# Side-chain replacements in a nanobody against prophage pi2 protein 38

The target is prophage pi2 protein 38 from Lactobacillales.

Target sequence: MNISELRETLGTLDIPVRYRAFNVGEVPGLPYLLYYTTDNQGTLKADNHNYAKVYNLTLELYSEEKDLELEEKLEALLDMNNIEYDTFESYLDTESMYEVAYDITI

Starting nanobody, numbered sequentially along the chain: QVQLQESGGGLVQPGGSLRLSCAASGRLSDIYGMSWFRQAPGKEREFVATALWSGDEKFYADSVQGRFTVSRDNAKNTVYLQMNSLKPEDTAVYYCAIKLRESSYSVQTYWGQGTQVTVSS

Backbone model:
């Protein structure tokens, strides 16, 4: 799966999705999702296959209240595409919202 | 601390049906997802089906859509996979997986031991 396919898949959540940041003055109401690459990779997977490009990404899900149903939907989309993930949750006091970060490799 | 027991696998002819069960026991606070995966010989483990815990939505892999039905019984902490119209390509070890949020920092996945499903004439 490439980044363009990932963006299309994330779009099925029916919430705003953007790479890294929304444009100034265009930040949507909660919830929304950001994604971005976390390092530059042209890395080979060495397990007896041809060259494959690997992307390390972070997905950041933002919501006003804890939204377990939305989190389950995102995780189900990752599962459906056989993407493993690690999560980290924060509450952003100054913004009064939850952030759930997903570290993935595609 | 969490234990999963799959059952219901076996040998069946093409076109047949099986119903798998997965019962969870142990420390089950904060369960928020139960899913089915499968692994055929020489293949990577792949997603089969999930039932969302909080919203009753269900998702299926394209290869099983319309043939398999996932359901759950929250009182028994059990998830079921009804498999109809089975094909030889469905032959695999089927694993139950549950997701627990053990802290605000991580989601942990626990796997069962697997149950063999063999579709063969």
């Amino acid at each position: 799966m490439n980044i363009s396919e990932l963006r299309e898949t994330l779009g099925t959540l029916d919430i705003p999705v953007r790479y890294r940041a929304f444009n100034v003055g265009e930040v949507p109401g909660l919830p929304y999702l950001l994604y971005y690459t976390t390092d530059n990779q042209g890395t080979l997977k060495a397990d007896n296959h041809n060259y494959a490009k690997v992307y390390n990404l972070t997905l950041e899900l933002y919501s006003e209240e804890k939204d377990l149903e939305l989190e389950e939907k995102l995780e189900a989309l990752l599962d459906m595409n056989n993407i493993e993930y690690d999560t980290f949750e924060s509450y952003l006091d100054t913004e009064s919202m939850y952030e759930v970060a997903y570290d993935i490799t595609i | 601390q969490v234990q999963l027991q799959e059952s219901g696998g076996g040998l069946v002819q093409p076109g047949g049906s099986l119903r798998l069960s997965c019962a969870a026991s142990g420390r089950l606070s904060d369960i928020y997802g139960m899913s089915w995966f499968r692994q055929a010989p020489g293949k990577e483990r792949e997603f089969v089906a999930t039932a969302l815990w909080s919203g009753d939505e269900k998702f299926y892999a394209d290869s099983v859509q319309g043939r398999f039905t996932v359901s759950r019984d929250n009182a028994k902490n059990t998830v079921y996979l009804q498999m109809n119209s089975l094909k030889p390509e469905d032959t695999a070890v089927y694993y139950c997986a549950i997701k627990l949020r053990e802290s605000s920092y991580s989601v942990q996945t626990y796997w069962g031991q697997g149950t063999q499903v063999t579709v063969s004439s």

All structures and changes in binding described here are predicted, not measured.

## 1. L52H/S106N

In the binder, L52 of CDR2 rests against target E72, while S106 of CDR3 grazes target T87. All told, the variant is predicted to bind far more weakly. It cannot be placed reliably on the target, so neither replacement can be singled out. The parent sequence, meaning the best design so far, remains the starting nanobody.

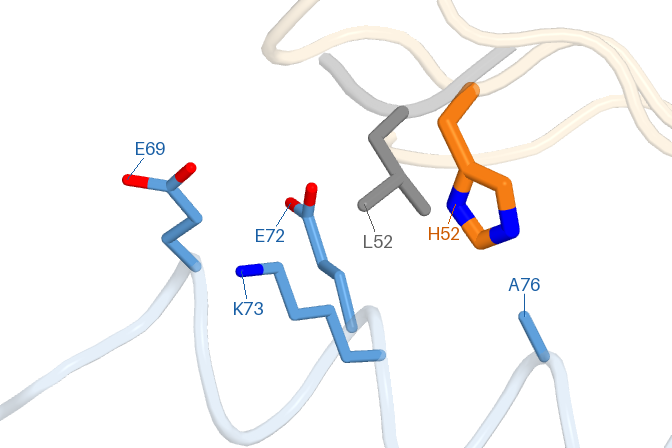
L52H near target E72 and K73, with the old side chain gray, the new one orange and target residues blue. Dashes in these pictures mark polar contacts in a single prediction; the text follows the consensus of the predictions, so the two can differ.

## 2. E57V/Y105F

E57 in CDR2 forms a salt bridge with target K73, and Y105 in CDR3 lies against target F88. Predicted affinity after E57V/Y105F is sharply reduced. No dependable binding geometry emerges. Valine cannot keep the salt bridge, but the loss of the tyrosine hydroxyl could also matter.

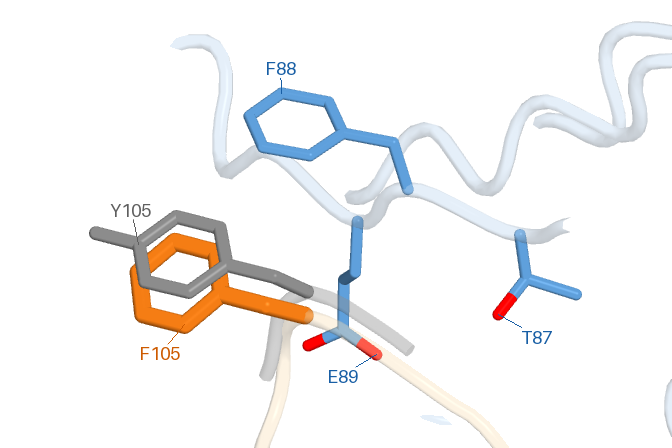
Y105F beside target T87, F88 and E89.

## 3. Y32F/E57V/Y105R

Y32 in CDR1 contacts target E72 and hydrogen-bonds to target E75, while E57 and Y105 meet target K73 and F88, respectively. The prediction is a steep decline from the parent sequence. The complex is too uncertain to interpret, although phenylalanine lacks the hydroxyl of Y32 and valine again removes a charge.

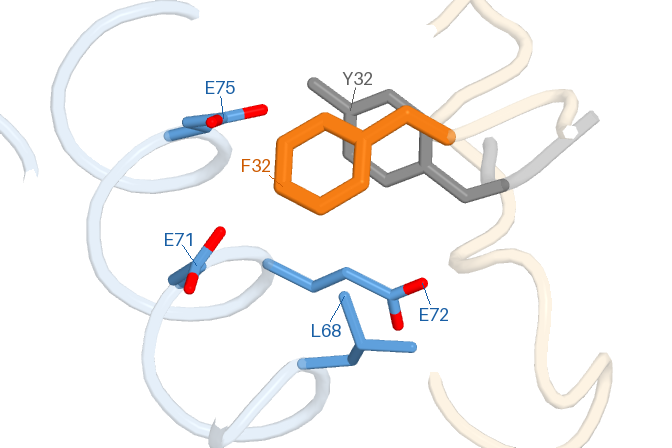
Y32F near target E72 and E75.

## 4. G33W/S54M

G33 in CDR1 has no steady target contact, whereas S54 in CDR2 hydrogen-bonds to target E72. With G33W/S54M, the binder is expected to bind much less tightly. Its placement is unresolved. Both replacements add bulk where there may be little room, and methionine gives up the serine hydroxyl.

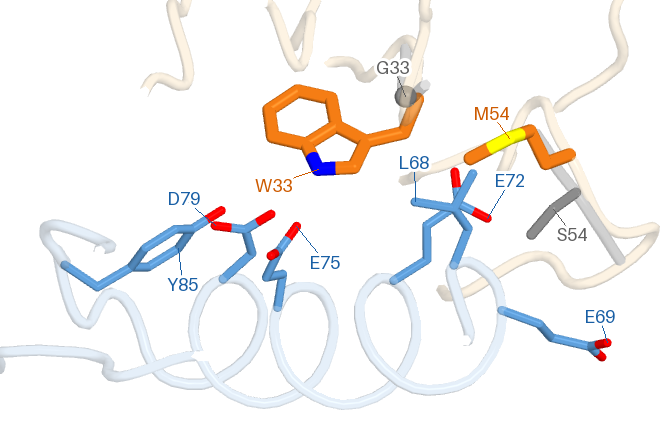
G33W/S54M with target E69, E72, E75 and D79.

## 5. L52V

Only L52, which leans on target E72, changes here. Predicted binding places L52V far below the parent sequence. There is no trustworthy complex to inspect, but shorter, beta-branched valine may fit this spot less well than leucine.

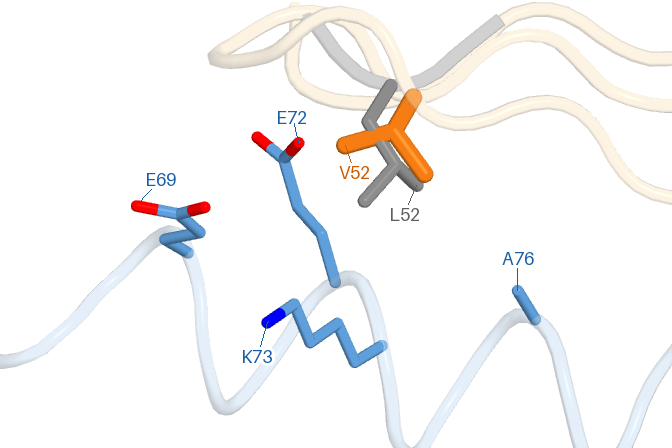
L52V near target E72, K73 and A76.

## 6. L100Q/S106G/V107T

Within CDR3, L100 makes no lasting target contact, S106 brushes target T87, and V107 packs against that threonine and forms a backbone hydrogen bond to it. The computed effect on binding is favorable, and this variant becomes the parent sequence.

Q100 still has no steady partner, G106 lightly touches target T87 and E89, and T107 keeps the backbone bond without the packing. These contacts do not explain the gain. Greater loop flexibility or polarity might help, but no single replacement can be credited.

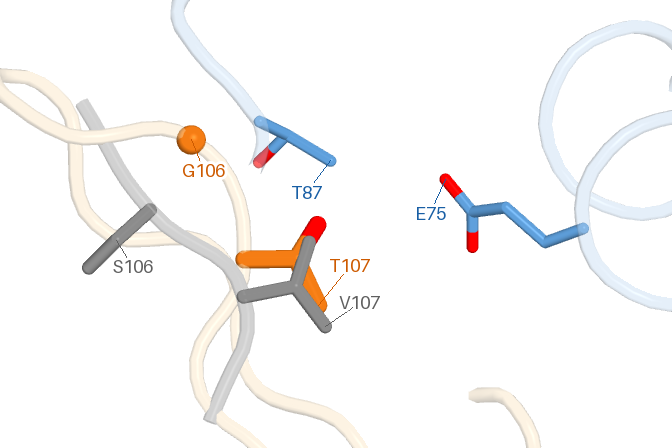
S106G/V107T beside target E75 and T87.

## 7. R101K/Y105K

In the new parent sequence, R101 of CDR3 sits near the like charge of target K66, and Y105 only skims target T87 and F88. Overall, the variant is predicted to bind more strongly, and both replacements are carried forward.

K101 lies against target L68 and forms salt bridges with target E71 and E75. K105 makes a backbone hydrogen bond to target T87. Binder T107 gains packing against target E75 and Y85 and a hydrogen bond to that glutamate, while binder E57 loses its salt bridge. Lysine at 101 plausibly reaches the acidic helix with less repulsion from target K66, though its contribution is not isolated.

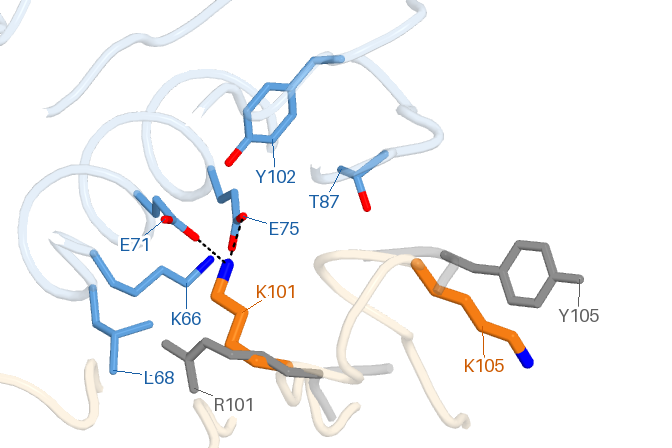
R101K/Y105K with target K66, L68, E71, E75 and T87.

## 8. F59Q/S103P/S104T

F59 in CDR2 covers target A76 and M80. In CDR3, S103 grazes target E89, and S104 pairs with it backbone to backbone. Modelled affinity after these replacements is greatly reduced. No reliable arrangement is found. Glutamine may suit the nonpolar patch poorly, or proline and threonine may disturb the backbone pairing.

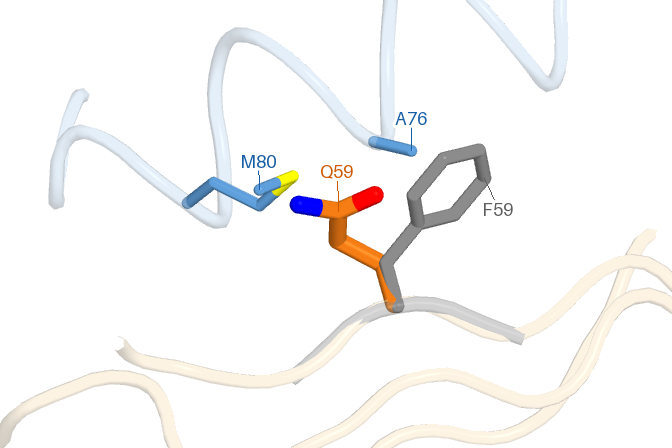
F59Q beside target A76 and M80.

## 9. K101R/T107I

K101 bridges to target E71 and E75, and T107 hydrogen-bonds to target E75 and T87. The predicted result is a decline from the parent sequence.

R101 keeps both salt bridges but again approaches target K66. I107 retains the backbone bond to target T87 but has no hydroxyl for target E75. Binder S104 and K105 lose their backbone bonds, although E57 regains its salt bridge. Repulsion and lost hydrogen bonds together probably outweigh that gain.

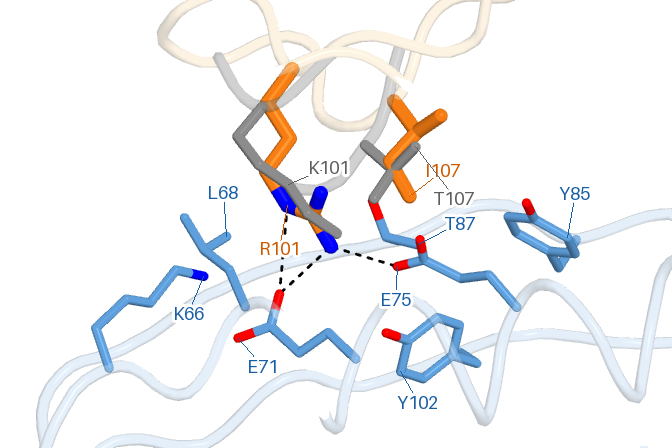
K101R/T107I with target K66, E71, E75 and T87.

## 10. L52M/F59Y/S103A

L52 contacts target E72, F59 rests on target A76 and M80, and S103 scarcely reaches target E89. With these replacements, the binder is expected to bind about as tightly, so the parent sequence stays.

M52 touches target E72 and K73, Y59 preserves the aromatic packing, and A103 has no steady contact. A flexible nonpolar chain at 52 and a ring at 59 appear to preserve what the originals provide.

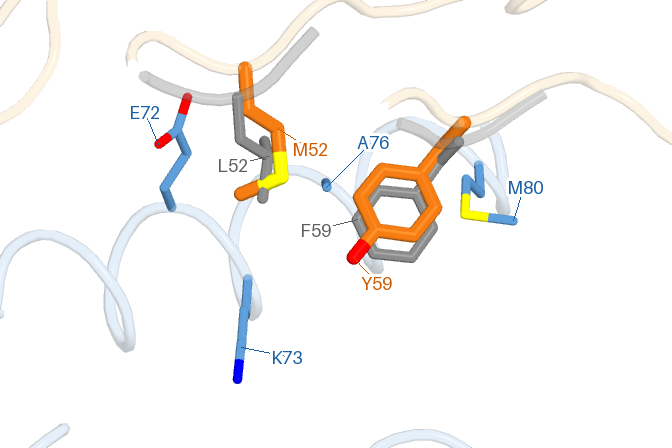
L52M/F59Y with target E72, K73, A76 and M80.

## 11. W53R

W53 in CDR2 makes a backbone hydrogen bond to target E72. Computed binding puts W53R above the parent sequence, and the replacement is kept.

R53 holds the same bond, and binder G33 gains a backbone hydrogen bond to target E72. The arginine forms no salt bridge here, so the benefit may come from general attraction to the acidic helix or from a small adjustment of the loops.

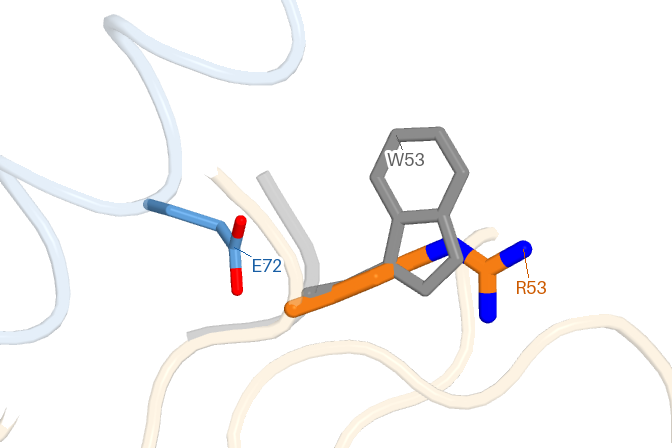
W53R beside target E72.

## 12. G33Q

G33 now bonds through its backbone to target E72. The predicted effect of G33Q on binding is strongly unfavorable.

Q33 instead hydrogen-bonds to the backbone of target E72. Binder Y32 shifts from target L68 toward target E75, K101 approaches target K66, and S104 loses its backbone pairing. A large side chain at 33 seems to displace the surrounding interface.

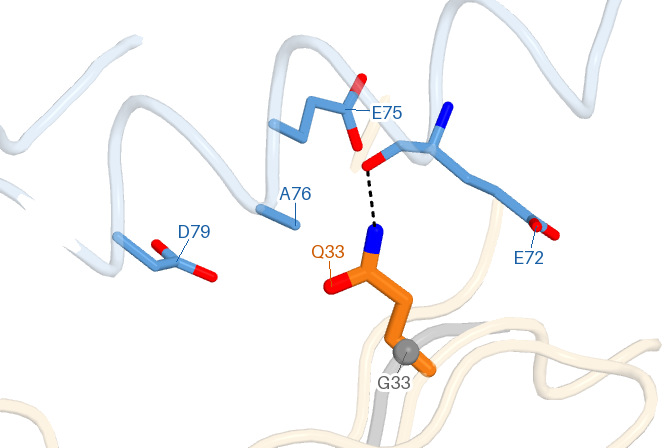
G33Q near target E72, E75, A76 and D79.

## 13. Y32A/K101V/G106K

Y32 lies against target L68 and E72, K101 pairs with target E71 and E75, and G106 skims target T87 and E89. Altogether, this variant is predicted to bind far more weakly.

A32 retains contact only with target E72, V101 only with target L68, and K106 grazes target T87. Binder R53 gains a salt bridge to target E72, but the backbone bonds of G33, S104 and K105 disappear. These losses, along with the missing ring and K101 salt bridges, could all contribute.

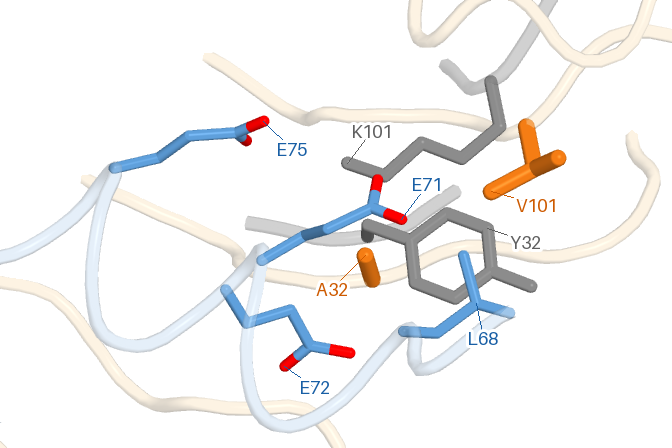
Y32A/K101V with target L68, E71, E72 and E75.

## 14. Y32N/L52I/G106P

Y32 and L52 both press against target E72, with Y32 also reaching target L68, while G106 lightly meets the target strand. Expected affinity after these replacements is much reduced.

N32 hardly touches target E72, I52 still packs there, and P106 brushes target T87. Binder S104 and K105 lose their backbone bonds, and framework R45 loses a salt bridge with target E84. Lost aromatic packing, beta branching at 52 and a stiffer CDR3 are all possible causes.

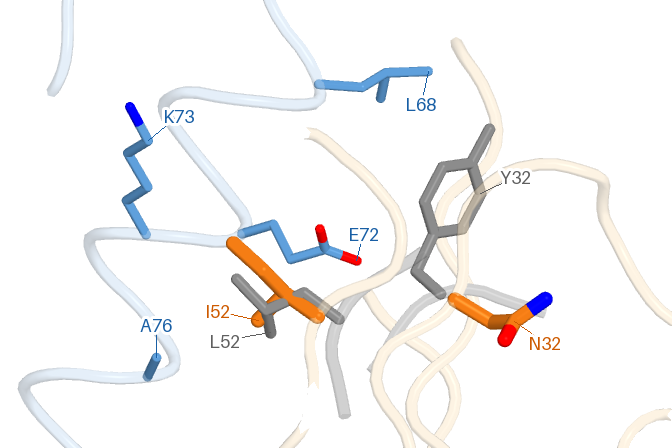
Y32N/L52I with target L68, E72, K73 and A76.

## 15. L52H/S54D

L52 rests on target E72, while S54 hydrogen-bonds to it and contacts target E69. Predicted affinity shows a large decline from the parent sequence. No credible complex results. Aspartate may be repelled by the two glutamates, but L52H also appeared in the first variant and could share responsibility.

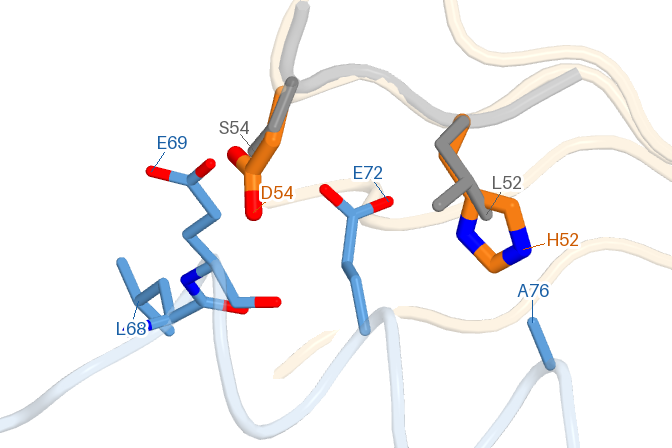
L52H/S54D near target E69 and E72.

## 16. Y32K

The ring of Y32 sits against target L68 and E72. With Y32K, the binder is expected to bind less tightly.

K32 keeps both contacts and adds salt bridges to target E71 and E75. However, binder K101 trades target E75 for target E89, R45 loses its salt bridge, and T107 loses its packing against target Y85. The two lysines may compete for the same acidic patch, so an added salt bridge need not be a net gain.

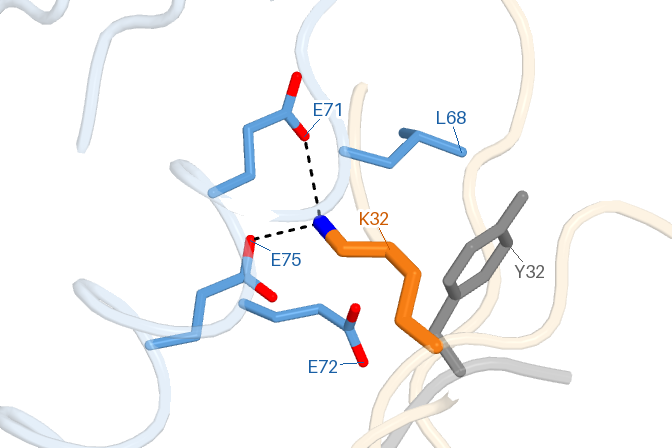
Y32K with target L68, E71, E72 and E75.

## 17. Y32N/E57N/G106P

Y32 contacts target L68 and E72, E57 just reaches target K73, and G106 grazes target T87 and E89. The binding prediction places this variant far below the parent sequence. Its contacts cannot be read with confidence. It shares Y32N/G106P with variant 14, which casts suspicion on that pair without separating them.

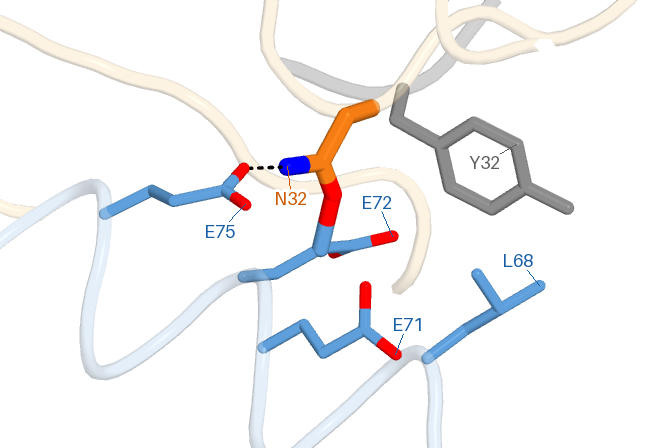
Y32N near target L68, E71, E72 and E75.

## What this target wants from a binder

The best design is variant 11, carrying W53R/L100Q/R101K/Y105K/S106G/V107T. Its interface is modelled with confidence, and it is predicted to bind far better than the starting nanobody.

Final sequence: QVQLQESGGGLVQPGGSLRLSCAASGRLSDIYGMSWFRQAPGKEREFVATALRSGDEKFYADSVQGRFTVSRDNAKNTVYLQMNSLKPEDTAVYYCAIKQKESSKGTQTYWGQGTQVTVSS

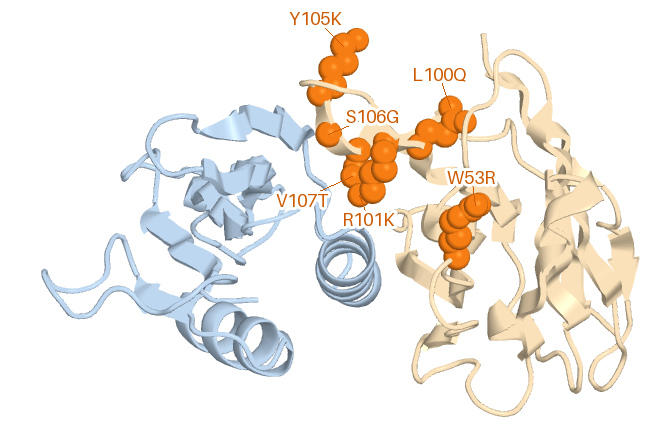
The final complex, with the target pale blue, the binder pale orange and side chains that differ from the start as orange spheres.

The predictions favor well-placed positive charges and hydrogen-bond donors along the target's acidic helix. Binder K101 pairs with target E71 and E75, K99 with target D79, and T107 offers a hydroxyl to target E75. Around target E72, they favor tyrosine at 32, glycine at 33, leucine or perhaps methionine at 52, arginine at 53 and serine at 54.

Aromatic binder residues F37, F47 and F59 cover the stretch containing target A76, D79 and M80, and tyrosine appears tolerated at 59. Binder R45 pairs with target E84, while S104, K105 and T107 make backbone bonds to the target strand at T87 and E89. Positions 37, 45, 47 and 99 are never varied, so their roles rest on modelled contacts alone.

The predictions disfavor glutamine at 33, valine at 52 and lysine at 32, each tested alone. Combined replacements also argue, less directly, against small residues at 32, histidine at 52, bulk or negative charge at 54, losing the ring at 59, replacing K101, and proline in the part of CDR3 that meets the strand.